Minibinder design against a BspA family leucine-rich repeat protein

A phenylalanine exposed on a loop, with a second one nearby and polar side chains around them, marks this site on a BspA family leucine-rich repeat surface protein from Flavobacteriaceae. The binder is a three-helix protein of 69 residues. All structures and outcomes here are computed rather than measured, with each substitution's effect inferred from a predicted interface.

Target sequence: MLRFMVEQGADVTTVCTSKVTNMEDLFFNTEFNQDISSWDVSNVTNMQTLFLASLFDQDISAWDITNVTNMGSMFTASPFNQDISAWDVSHVEDMNQMFSFTQFNQDISTWDVSNVTNMFGMFSFSTFDQNIEDWDVSSVRDMYGMFSNSKFNQDISDWDTGNVYNMDEMFRDSQFNQDISSWNVNNVTQCELFSDNTPNWTLPKPNFTNCDPN

Starting binder: MDKEHLLKNFKEEVAKRAANATPEQRAKIEEKLKEAEEAVEDEEMTDDEHLDFLIDAFAEIMRILGFNR

Computed backbone of the complex, before any changes:
């Protein structure tokens, strides 16, 4: 019944959500921007596309998201920019496109992303530029377009990229300029246009041996 | 970021997402693309302002598509 209330534009701020396990696409393509800080989301496992193309920008920092495993496209194309540094994302496996086409720029340096395998397009077309050097990305397999068309330019030279297979377009048309020649890219088999059109990038790049980065 | 290249990449992303758009949806998207073209051609806009404008335009285009229909 929650989905019907949302479709009708009803006030859902006091709805009991404690039994909800799947919030996929709940506010997708809506003008929703109600204060839902009081929602009990502790049983939710899937938040894929939850605020995709919405107008949502309310404080949800108090949400208990410890059971969430999928945050793919959760904030894509939304104005969301609230402080979520305190979120326990340690069980999340999928963050593909999570902040694509956003102006999100909050400090998420403390996030435990060690179980994430998919960062496909996570910050493509974004203004995100916060320090994420200490992220443990050692489980990530897909970094396609992760910073394409973005202004991201923080030091990520310490990232363990050894499990990544796809870096196609990762920095295409970005403002990136860091020395990441230390990256282990031995397993990367897709790296087309890795740094295409990056006129600011003068520092050393990874030495790809299993794909052509041009 | 070269504004012409940024606009080109933006159009490519829109085309990927709009692959199955109806003629009516496509007409609305073309209108938004023209607005984006006019804004990007504004010589007084900075590269950061161009990116911001395209981010907002993309959100509107996704709403036209009704991504989860």
């Amino acid at each position: 019944m929650l989905r019907f209330m949302v479709e009708q534009g009803a006030d859902v701020t006091t709805v009991c959500t404690s039994k909800v396990t799947n919030m996929e696409d709940l506010f997708f393509n809506t003008e929703f921007n109600q204060d839902i800080s009081s929602w009990d989301v502790s049983n939710v496992t899937n938040m894929q596309t939850l605020f995709l193309a919405s107008l949502f920008d309310q404080d949800i920092s108090a949400w208990d998201i410890t059971n969430v495993t999928n945050m793919g496209s959760m904030f894509t194309a939304s104005p969301f920019n609230q402080d979520i540094s305190a979120w326990d994302v340690s069980h999340v496996e999928d963050m593909n496109q999570m902040f694509s086409f956003t102006q999100f720029n909050q400090d998420i340096s403390t996030w435990d992303v060690s179980n994430v395998t998919n960062m496909f397009g996570m910050f493509s077309f974004s203004t995100f530029d916060q320090n994420i050097e200490d992220w443990d990305v050692s489980s990530v397999r897909d970094m396609y377009g992760m910073f394409s068309n973005s202004k991201f330019n923080q030091d990520i030279s310490d990232w363990d990229t050894g499990n990544v297979y796809n870096m196609d377009e990762m920095f295409r048309d970005s403002q990136f300029n860091q020395d990441i020649s230390s990256w282990n890219v031995n397993n990367v088999t897709q790296c087309e246009l890795f740094s295409d059109n990056t006129p600011n990038w003068t520092l050393p790049k990874p030495n790809f041996t299993n794909c052509d980065p041009n | 970021m070269d504004k012409e290249h940024l606009l080109k990449n933006f159009k490519e992303e829109v085309a990927k997402r709009a692959a199955n758009a109806t003629p009516e949806q496509r007409a609305k998207i073309e209108e938004k693309l023209k607005e984006a073209e006019e804004a990007v051609e504004d010589e007084e806009m900075t590269d950061d302002e161009h990116l911001d404008f395209l981010i907002d335009a993309f959100a509107e285009i996704m709403r036209i598509l009704g991504f989860n229909r």

The two target phenylalanines are Phe125 and Phe101, and binder Phe10 and Ile55 initially rest against both. Binder helix 1 also passes target Asn149, Arg172, Asp173 and Asn197, while helix 3 reaches target Gln103 and Lys151. Each round alters the incumbent, meaning the best design so far, and substitutions carry forward only when the variant replaces it.

Round 1 changes binder Phe58 to Trp and Phe67 to Tyr, and the variant ranks lower than the starting design. In helix 3, Trp58 keeps target Phe101 but loses Ala77. In the tail, Tyr67 only grazes target Phe28, where phenylalanine lay against both Phe28 and Leu52. Binder Glu13 and Ile55 also lose target Phe101 and Phe125, respectively, so the larger rings may unsettle the central fit.

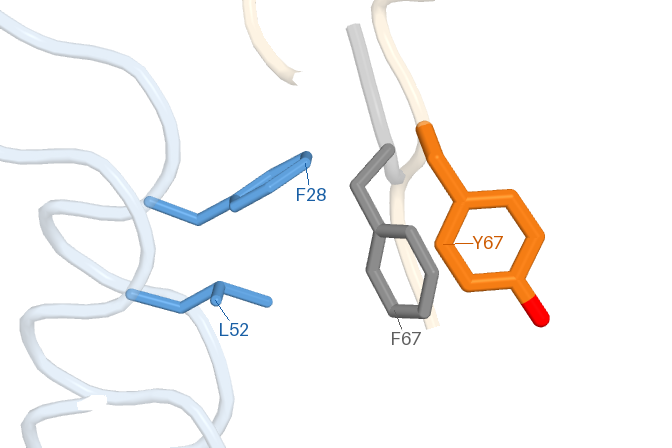
Binder Phe67 to Tyr beside target Phe28 and Leu52, with the old side chain gray, the new one orange and target residues blue. Here and below, any dashes link polar atoms that lie close in one sampled model; the text goes by what most predictions agree on, which may be fewer bonds.

Round 2 combines Asn9 to His, Asp52 to Thr and Gly66 to Thr, and comes out far behind in the prediction. In helix 1, His9 retains the hydrogen bonds to target Asn149 and Asp173, and in the tail Thr66 adds one to target Asn29. Thr52, in helix 3, gives up the aspartate's hydrogen bond to target Gln103. That loss may matter, but its effect cannot be separated from the others.

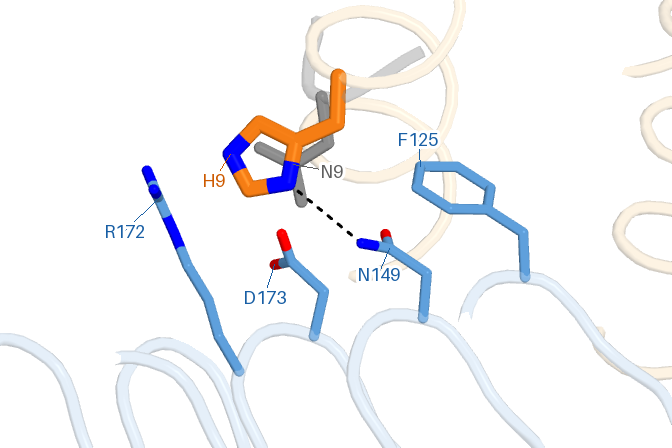
Binder Asn9 to His with target Phe125, Asn149, Arg172 and Asp173.

With Phe10 to Tyr, Arg17 to Ser and Asp56 to Leu in round 3, the modelled interaction gets much weaker. Tyr10 holds target Phe101 but loses Phe125, perhaps because a hydroxyl suits this nonpolar patch poorly. Further along helix 1, the short Ser17 lacks arginine's hydrogen bond to target Gln97. Leu56 loses what was only a glancing contact with target Gln103.

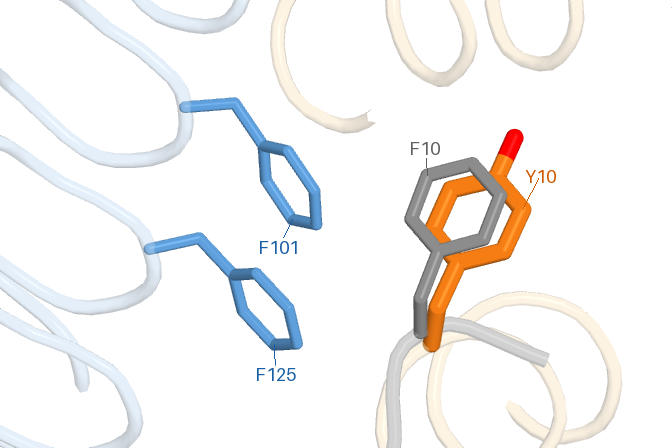
Binder Phe10 to Tyr with target Phe101 and Phe125.

Round 4 changes His5 to Arg and Val40 to Ala, and the design ranks higher, becoming the incumbent. In helix 1, histidine touched and hydrogen-bonded to target Asn197. Arginine stays against that residue and forms salt bridges with target Asp173 and Asp196, despite the like charge of target Arg172 nearby. Position 40, in helix 2, has no steady target contact in either form, so the salt bridges are the likelier explanation, though neither substitution is tested alone.

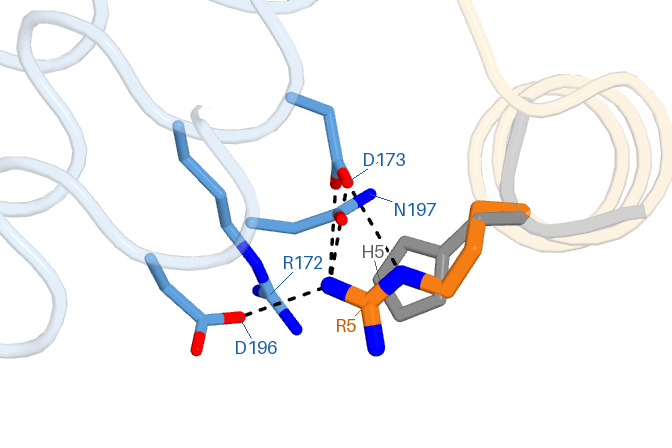
Binder His5 to Arg with target Arg172, Asp173, Asp196 and Asn197.

Round 5 tries Arg5 to Glu and Ile55 to Leu, and ranks far lower. The binder cannot be placed reliably, so its new contacts are unknown. Glutamate would face the target aspartates that arginine paired with, and leucine's different branching might spoil the fit of helix 3 against target Phe101, Thr102, Gln103 and Phe125.

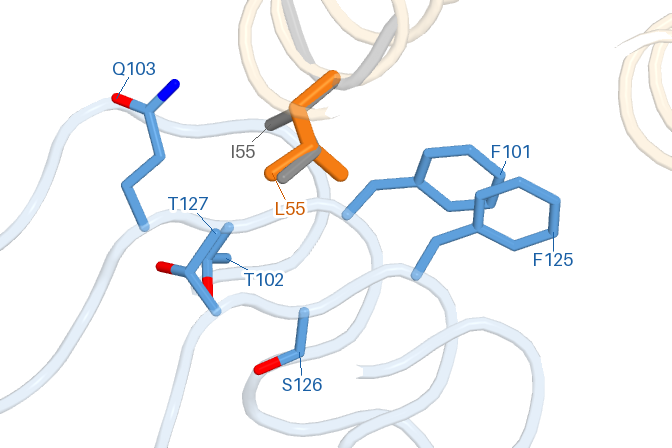
Binder Ile55 to Leu, laid onto the earlier design's pose, with target Phe101, Thr102, Gln103, Phe125, Ser126 and Thr127.

Phe10 to His, Asp52 to Met and Asp56 to Tyr make up round 6, which is expected to give a much weaker binder. No dependable arrangement of the complex emerges. Judging from the incumbent, histidine would offer the target phenylalanines a smaller, more polar ring, while methionine and tyrosine would replace short acidic side chains with bulk near target Gln103.

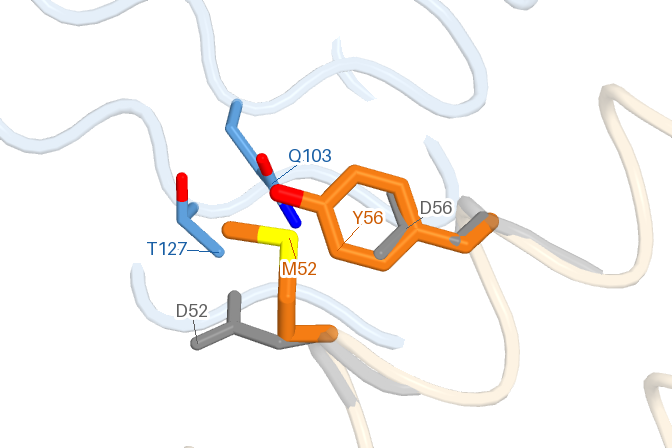
Binder Asp52 to Met and Asp56 to Tyr, laid onto the earlier design's pose, with target Gln103 and Thr127.

In round 7, Met1 to Arg and Arg5 to Lys leave the design far behind in the prediction. At the binder's amino terminus, Arg1 loses methionine's contacts with target Ser150 and Gln175. Lys5 still touches target Asn197 but makes neither salt bridge, and binder Asn9 slips off target Phe125. Positive charge alone may be insufficient at position 5, where arginine's broad guanidinium group can span neighboring carboxylates.

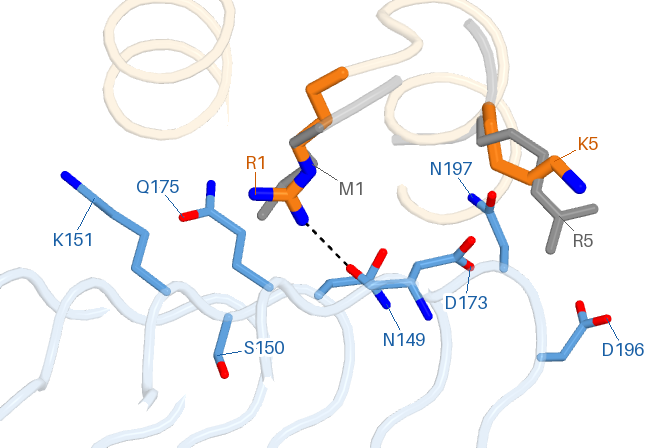
Binder Arg5 to Lys and Met1 to Arg with target residues including Ser150, Asp173, Gln175, Asp196 and Asn197.

Round 8 brings together Arg5 to Glu, Leu51 to Lys and Asn68 to Ile, and the variant ranks far lower. Its placement is too uncertain to read contacts from. Besides reversing the charge at position 5, it puts a positive side chain where the helix 3 leucine lay against target Phe125, Thr127 and Lys151, which could repel that lysine. Binder Asn68, in the tail, had no lasting contact to lose.

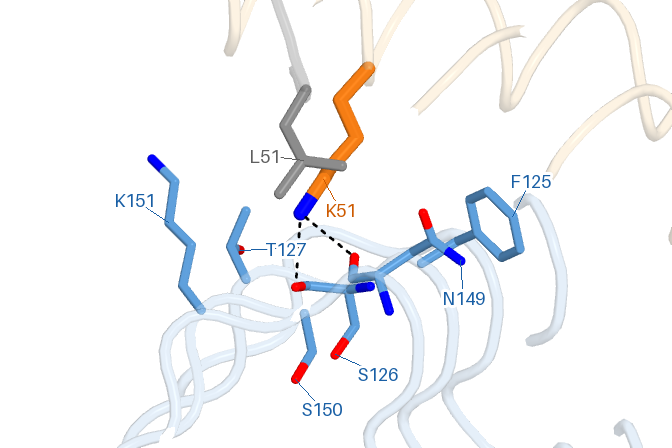
Binder Leu51 to Lys with target Phe125, Ser126, Thr127, Asn149, Ser150 and Lys151.

Round 9 changes Phe10 to Arg and Asp52 to Asn, and the modelled interaction becomes far weaker. The prediction settles on no trustworthy pose. Arginine would bring a charge to the spot where an aromatic ring met target Phe101 and Phe125, a plausible cost, although neutralizing the partner of target Gln103 may also contribute.

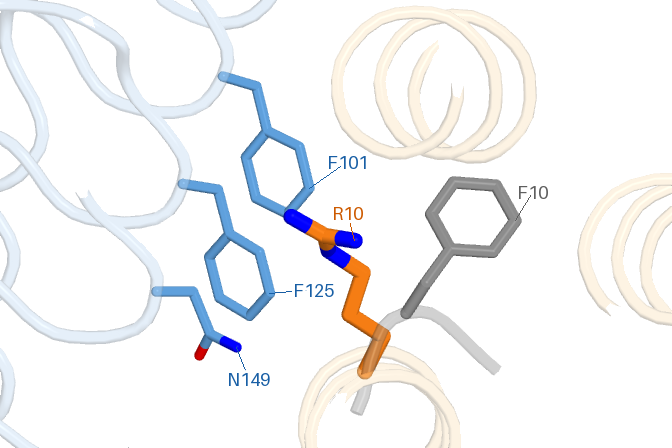
Binder Phe10 to Arg with target Phe101, Phe125 and Asn149.

Round 10 pairs Met1 to Glu with Glu13 to Gln, and the result is expected to be a far weaker binder. Glu1 lets go of target Ser150 and Gln175. In helix 1, Gln13 touches target Phe125 alone, where glutamate also reached Phe101. A new salt bridge from binder Glu12 to target Arg172 apparently fails to compensate.

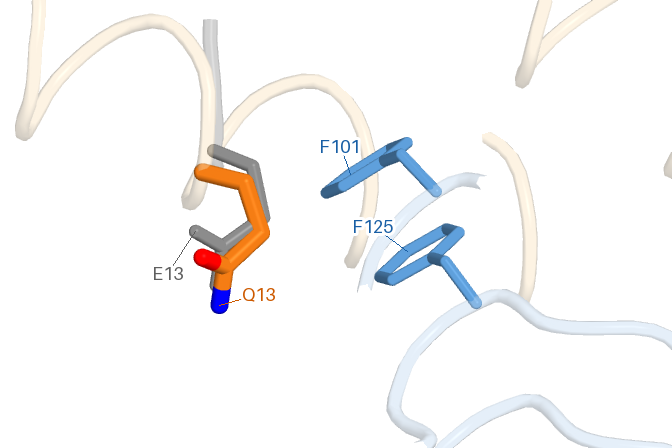
Binder Glu13 to Gln with target Phe101 and Phe125.

Leu6 to Ala, Leu54 to Met and Gly66 to His follow in round 11, which ranks far lower. In helix 1, leucine covered target Phe125 and Asn149, whereas alanine scarcely reaches Asn149. Met54 loses a faint contact with target Phe101. His66 keeps the backbone hydrogen bond to target Asn29 and adds packing there and on Phe28, which suggests that extra contact at the tail does not repay losses near the center.

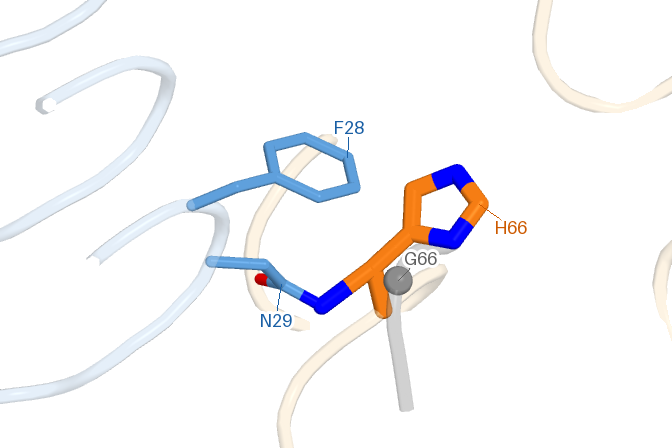
Binder Gly66 to His with target Phe28 and Asn29.

Round 12 combines Asn9 to Asp, His50 to Phe and Asp56 to Glu, and comes out ahead in the prediction. All three join Arg5 and Ala40 in the new incumbent. Asp9 keeps its contact with target Phe125 and its hydrogen bond to Asn149. It gains a salt bridge with target Arg172, while the hydrogen bond to target Asp173 gives way to a close approach of like charges. In helix 3, position 50 still makes no steady contact and position 56 still just brushes target Gln103. The salt bridge is a reasonable explanation, but the gain belongs to the three substitutions together.

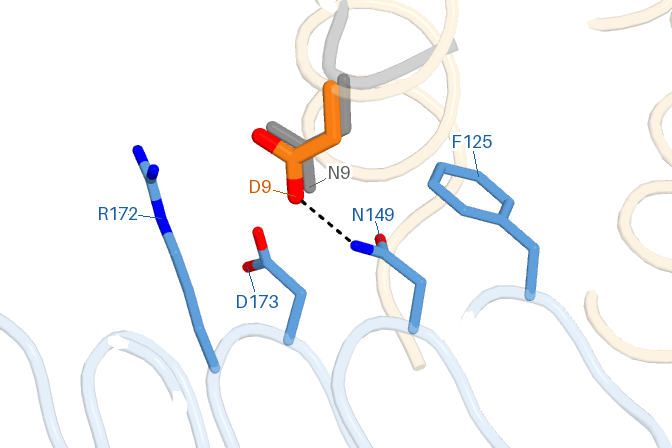
Binder Asn9 to Asp with target Phe125, Asn149, Arg172 and Asp173.

With Glu13 to Phe and Ile55 to Val in round 13, the modelled interaction gets much weaker. Phe13 touches target Phe101, as glutamate did. Valine, one carbon smaller than isoleucine, keeps target Phe101 but loses Thr102, Gln103 and Phe125. Binder Asp9 and Leu51 also shed contacts, consistent with an underfilled center loosening its surroundings.

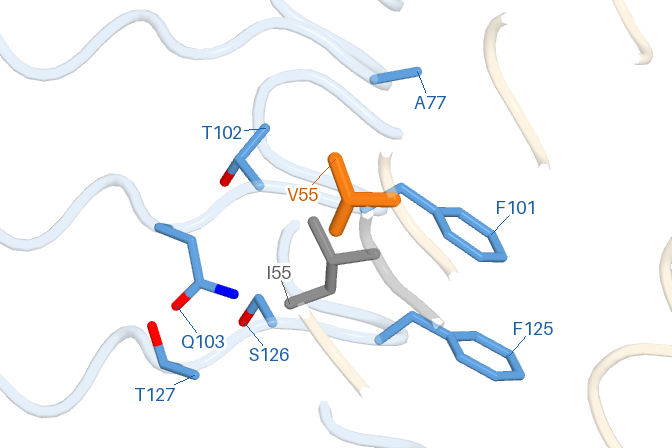
Binder Ile55 to Val with target residues including Phe101, Thr102, Gln103 and Phe125.

Round 14 changes Arg5 to Glu and Asp9 to Asn, and ranks lower. Glu5 loses the salt bridges to target Asp173 and Asp196 and sets its own negative charge near Asp173. Asn9 recovers the hydrogen bond to target Asp173 but surrenders the salt bridge to Arg172. Poorer charge matching along helix 1 probably accounts for the drop.

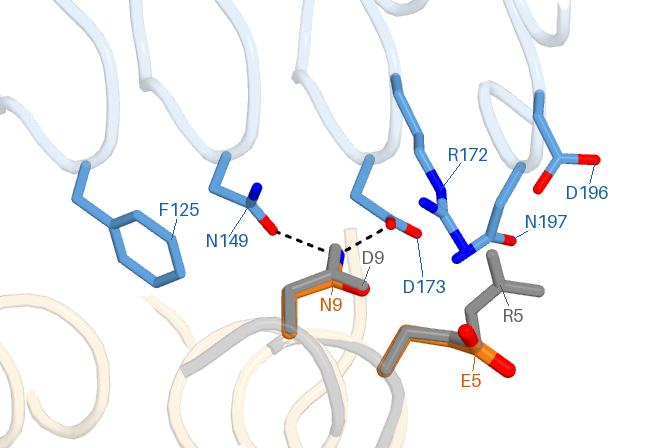
Binder Asp9 to Asn and Arg5 to Glu with target Phe125, Asn149, Arg172, Asp173, Asp196 and Asn197.

In round 15, the variant with Leu6 to Glu and Leu54 to Ile comes out behind in the prediction. Glu6 stays against target Asn149 and adds a hydrogen bond to it, and Ile54 firms up a marginal contact with target Phe125. However, binder Asp9 loses its salt bridge to target Arg172 and binder Phe10 loses target Phe125. These indirect losses may outweigh the local gains.

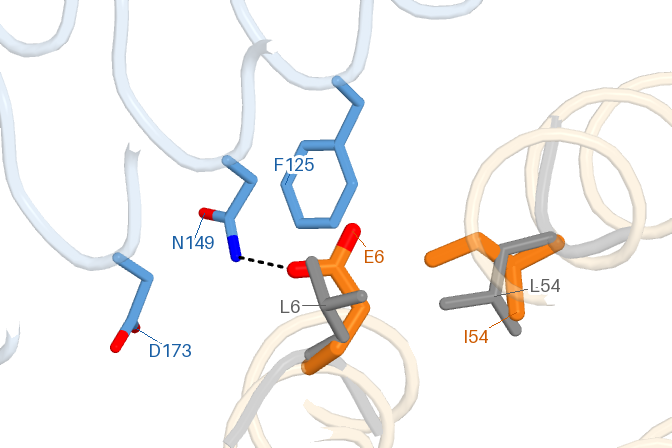
Binder Leu6 to Glu and Leu54 to Ile with target Phe125, Asn149 and Asp173.

Round 16 tries Asp48 to Glu and Ile55 to Tyr, both in helix 3, and is expected to yield a much weaker binder. No reliable binding geometry is found. Tyrosine may be too large for the space isoleucine fills by the target phenylalanines, and lengthening Asp48 could disturb its salt bridge to target Lys151 and hydrogen bond to target Gln175.

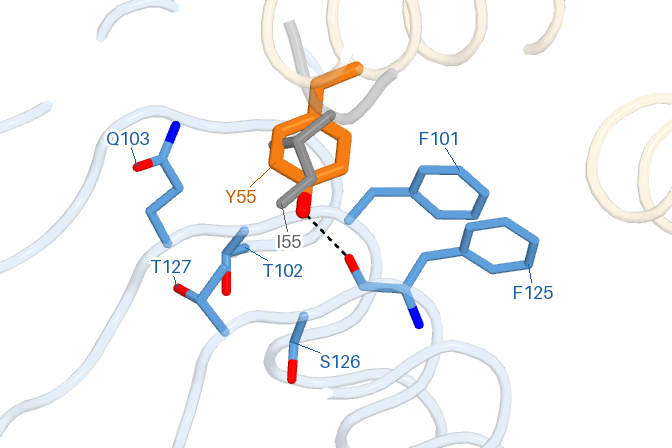
Binder Ile55 to Tyr with target Phe101, Thr102, Gln103, Phe125, Ser126 and Thr127.

Round 17 changes Met1 to Thr, Arg5 to Trp and Phe67 to Met, and the design ranks lower. Thr1 loses target Lys151 and Gln175, and Trp5 rests on target Asn197 without arginine's salt bridges. Met67 merely skims target Asn29, where phenylalanine lay against target Arg3 and Phe28. Any of these losses could contribute.

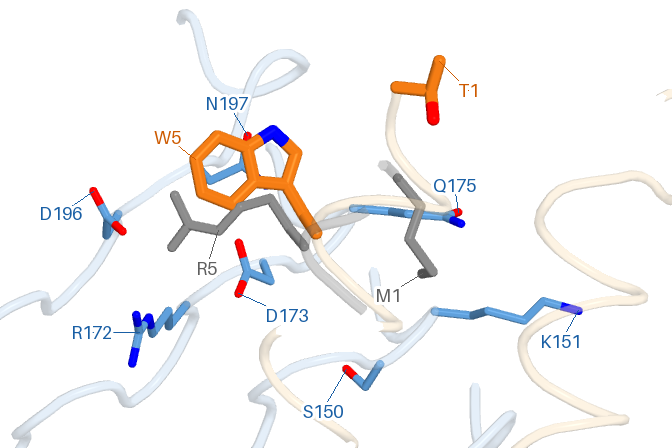
Binder Arg5 to Trp and Met1 to Thr with target residues including Lys151, Asp173, Gln175, Asp196 and Asn197.

The best design overall is the incumbent from round 12, carrying His5 to Arg, Asn9 to Asp, Val40 to Ala, His50 to Phe and Asp56 to Glu. It ranks far higher than the start, and its interface is predicted with confidence.

Final binder: MDKERLLKDFKEEVAKRAANATPEQRAKIEEKLKEAEEAAEDEEMTDDEFLDFLIEAFAEIMRILGFNR

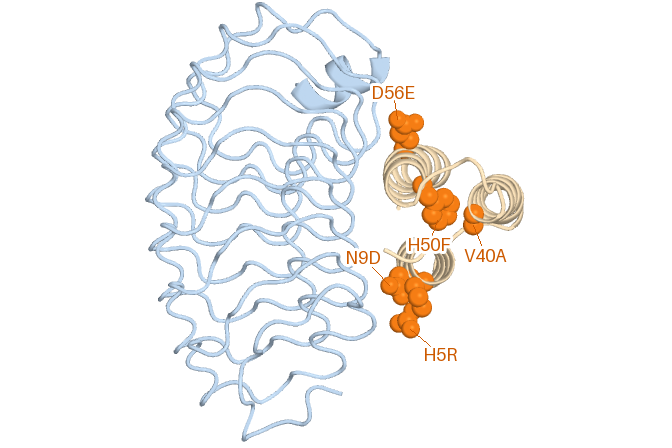
The whole final complex, with the target pale blue, the binder pale orange and side chains that differ from the start as orange spheres.

Because every round changes several residues, preferences at single positions remain inferences. At the center, the predictions favor a closely fitted nonpolar surface over target Phe101 and Phe125, made of binder Phe10, Leu51 and Ile55 and flanked by Leu6, Glu13 and Phe58. Variants with a more polar or charged residue at position 10, or with a smaller, larger or differently branched one at 55, all rank far lower.

Around that center, the predictions favor matched charges: binder Arg5 for target Asp173 and Asp196, binder Asp9 for target Arg172, and binder Asp48 for target Lys151. They also favor keeping the hydrogen bonds from binder Arg17 and Asp52 to target Gln97 and Gln103, and the packing of Met1 and Phe67 at the binder's ends. They argue against an acid at position 5, against assuming that lysine can stand in for arginine there, and against adding contacts at the rim at the expense of the fit over the two phenylalanines.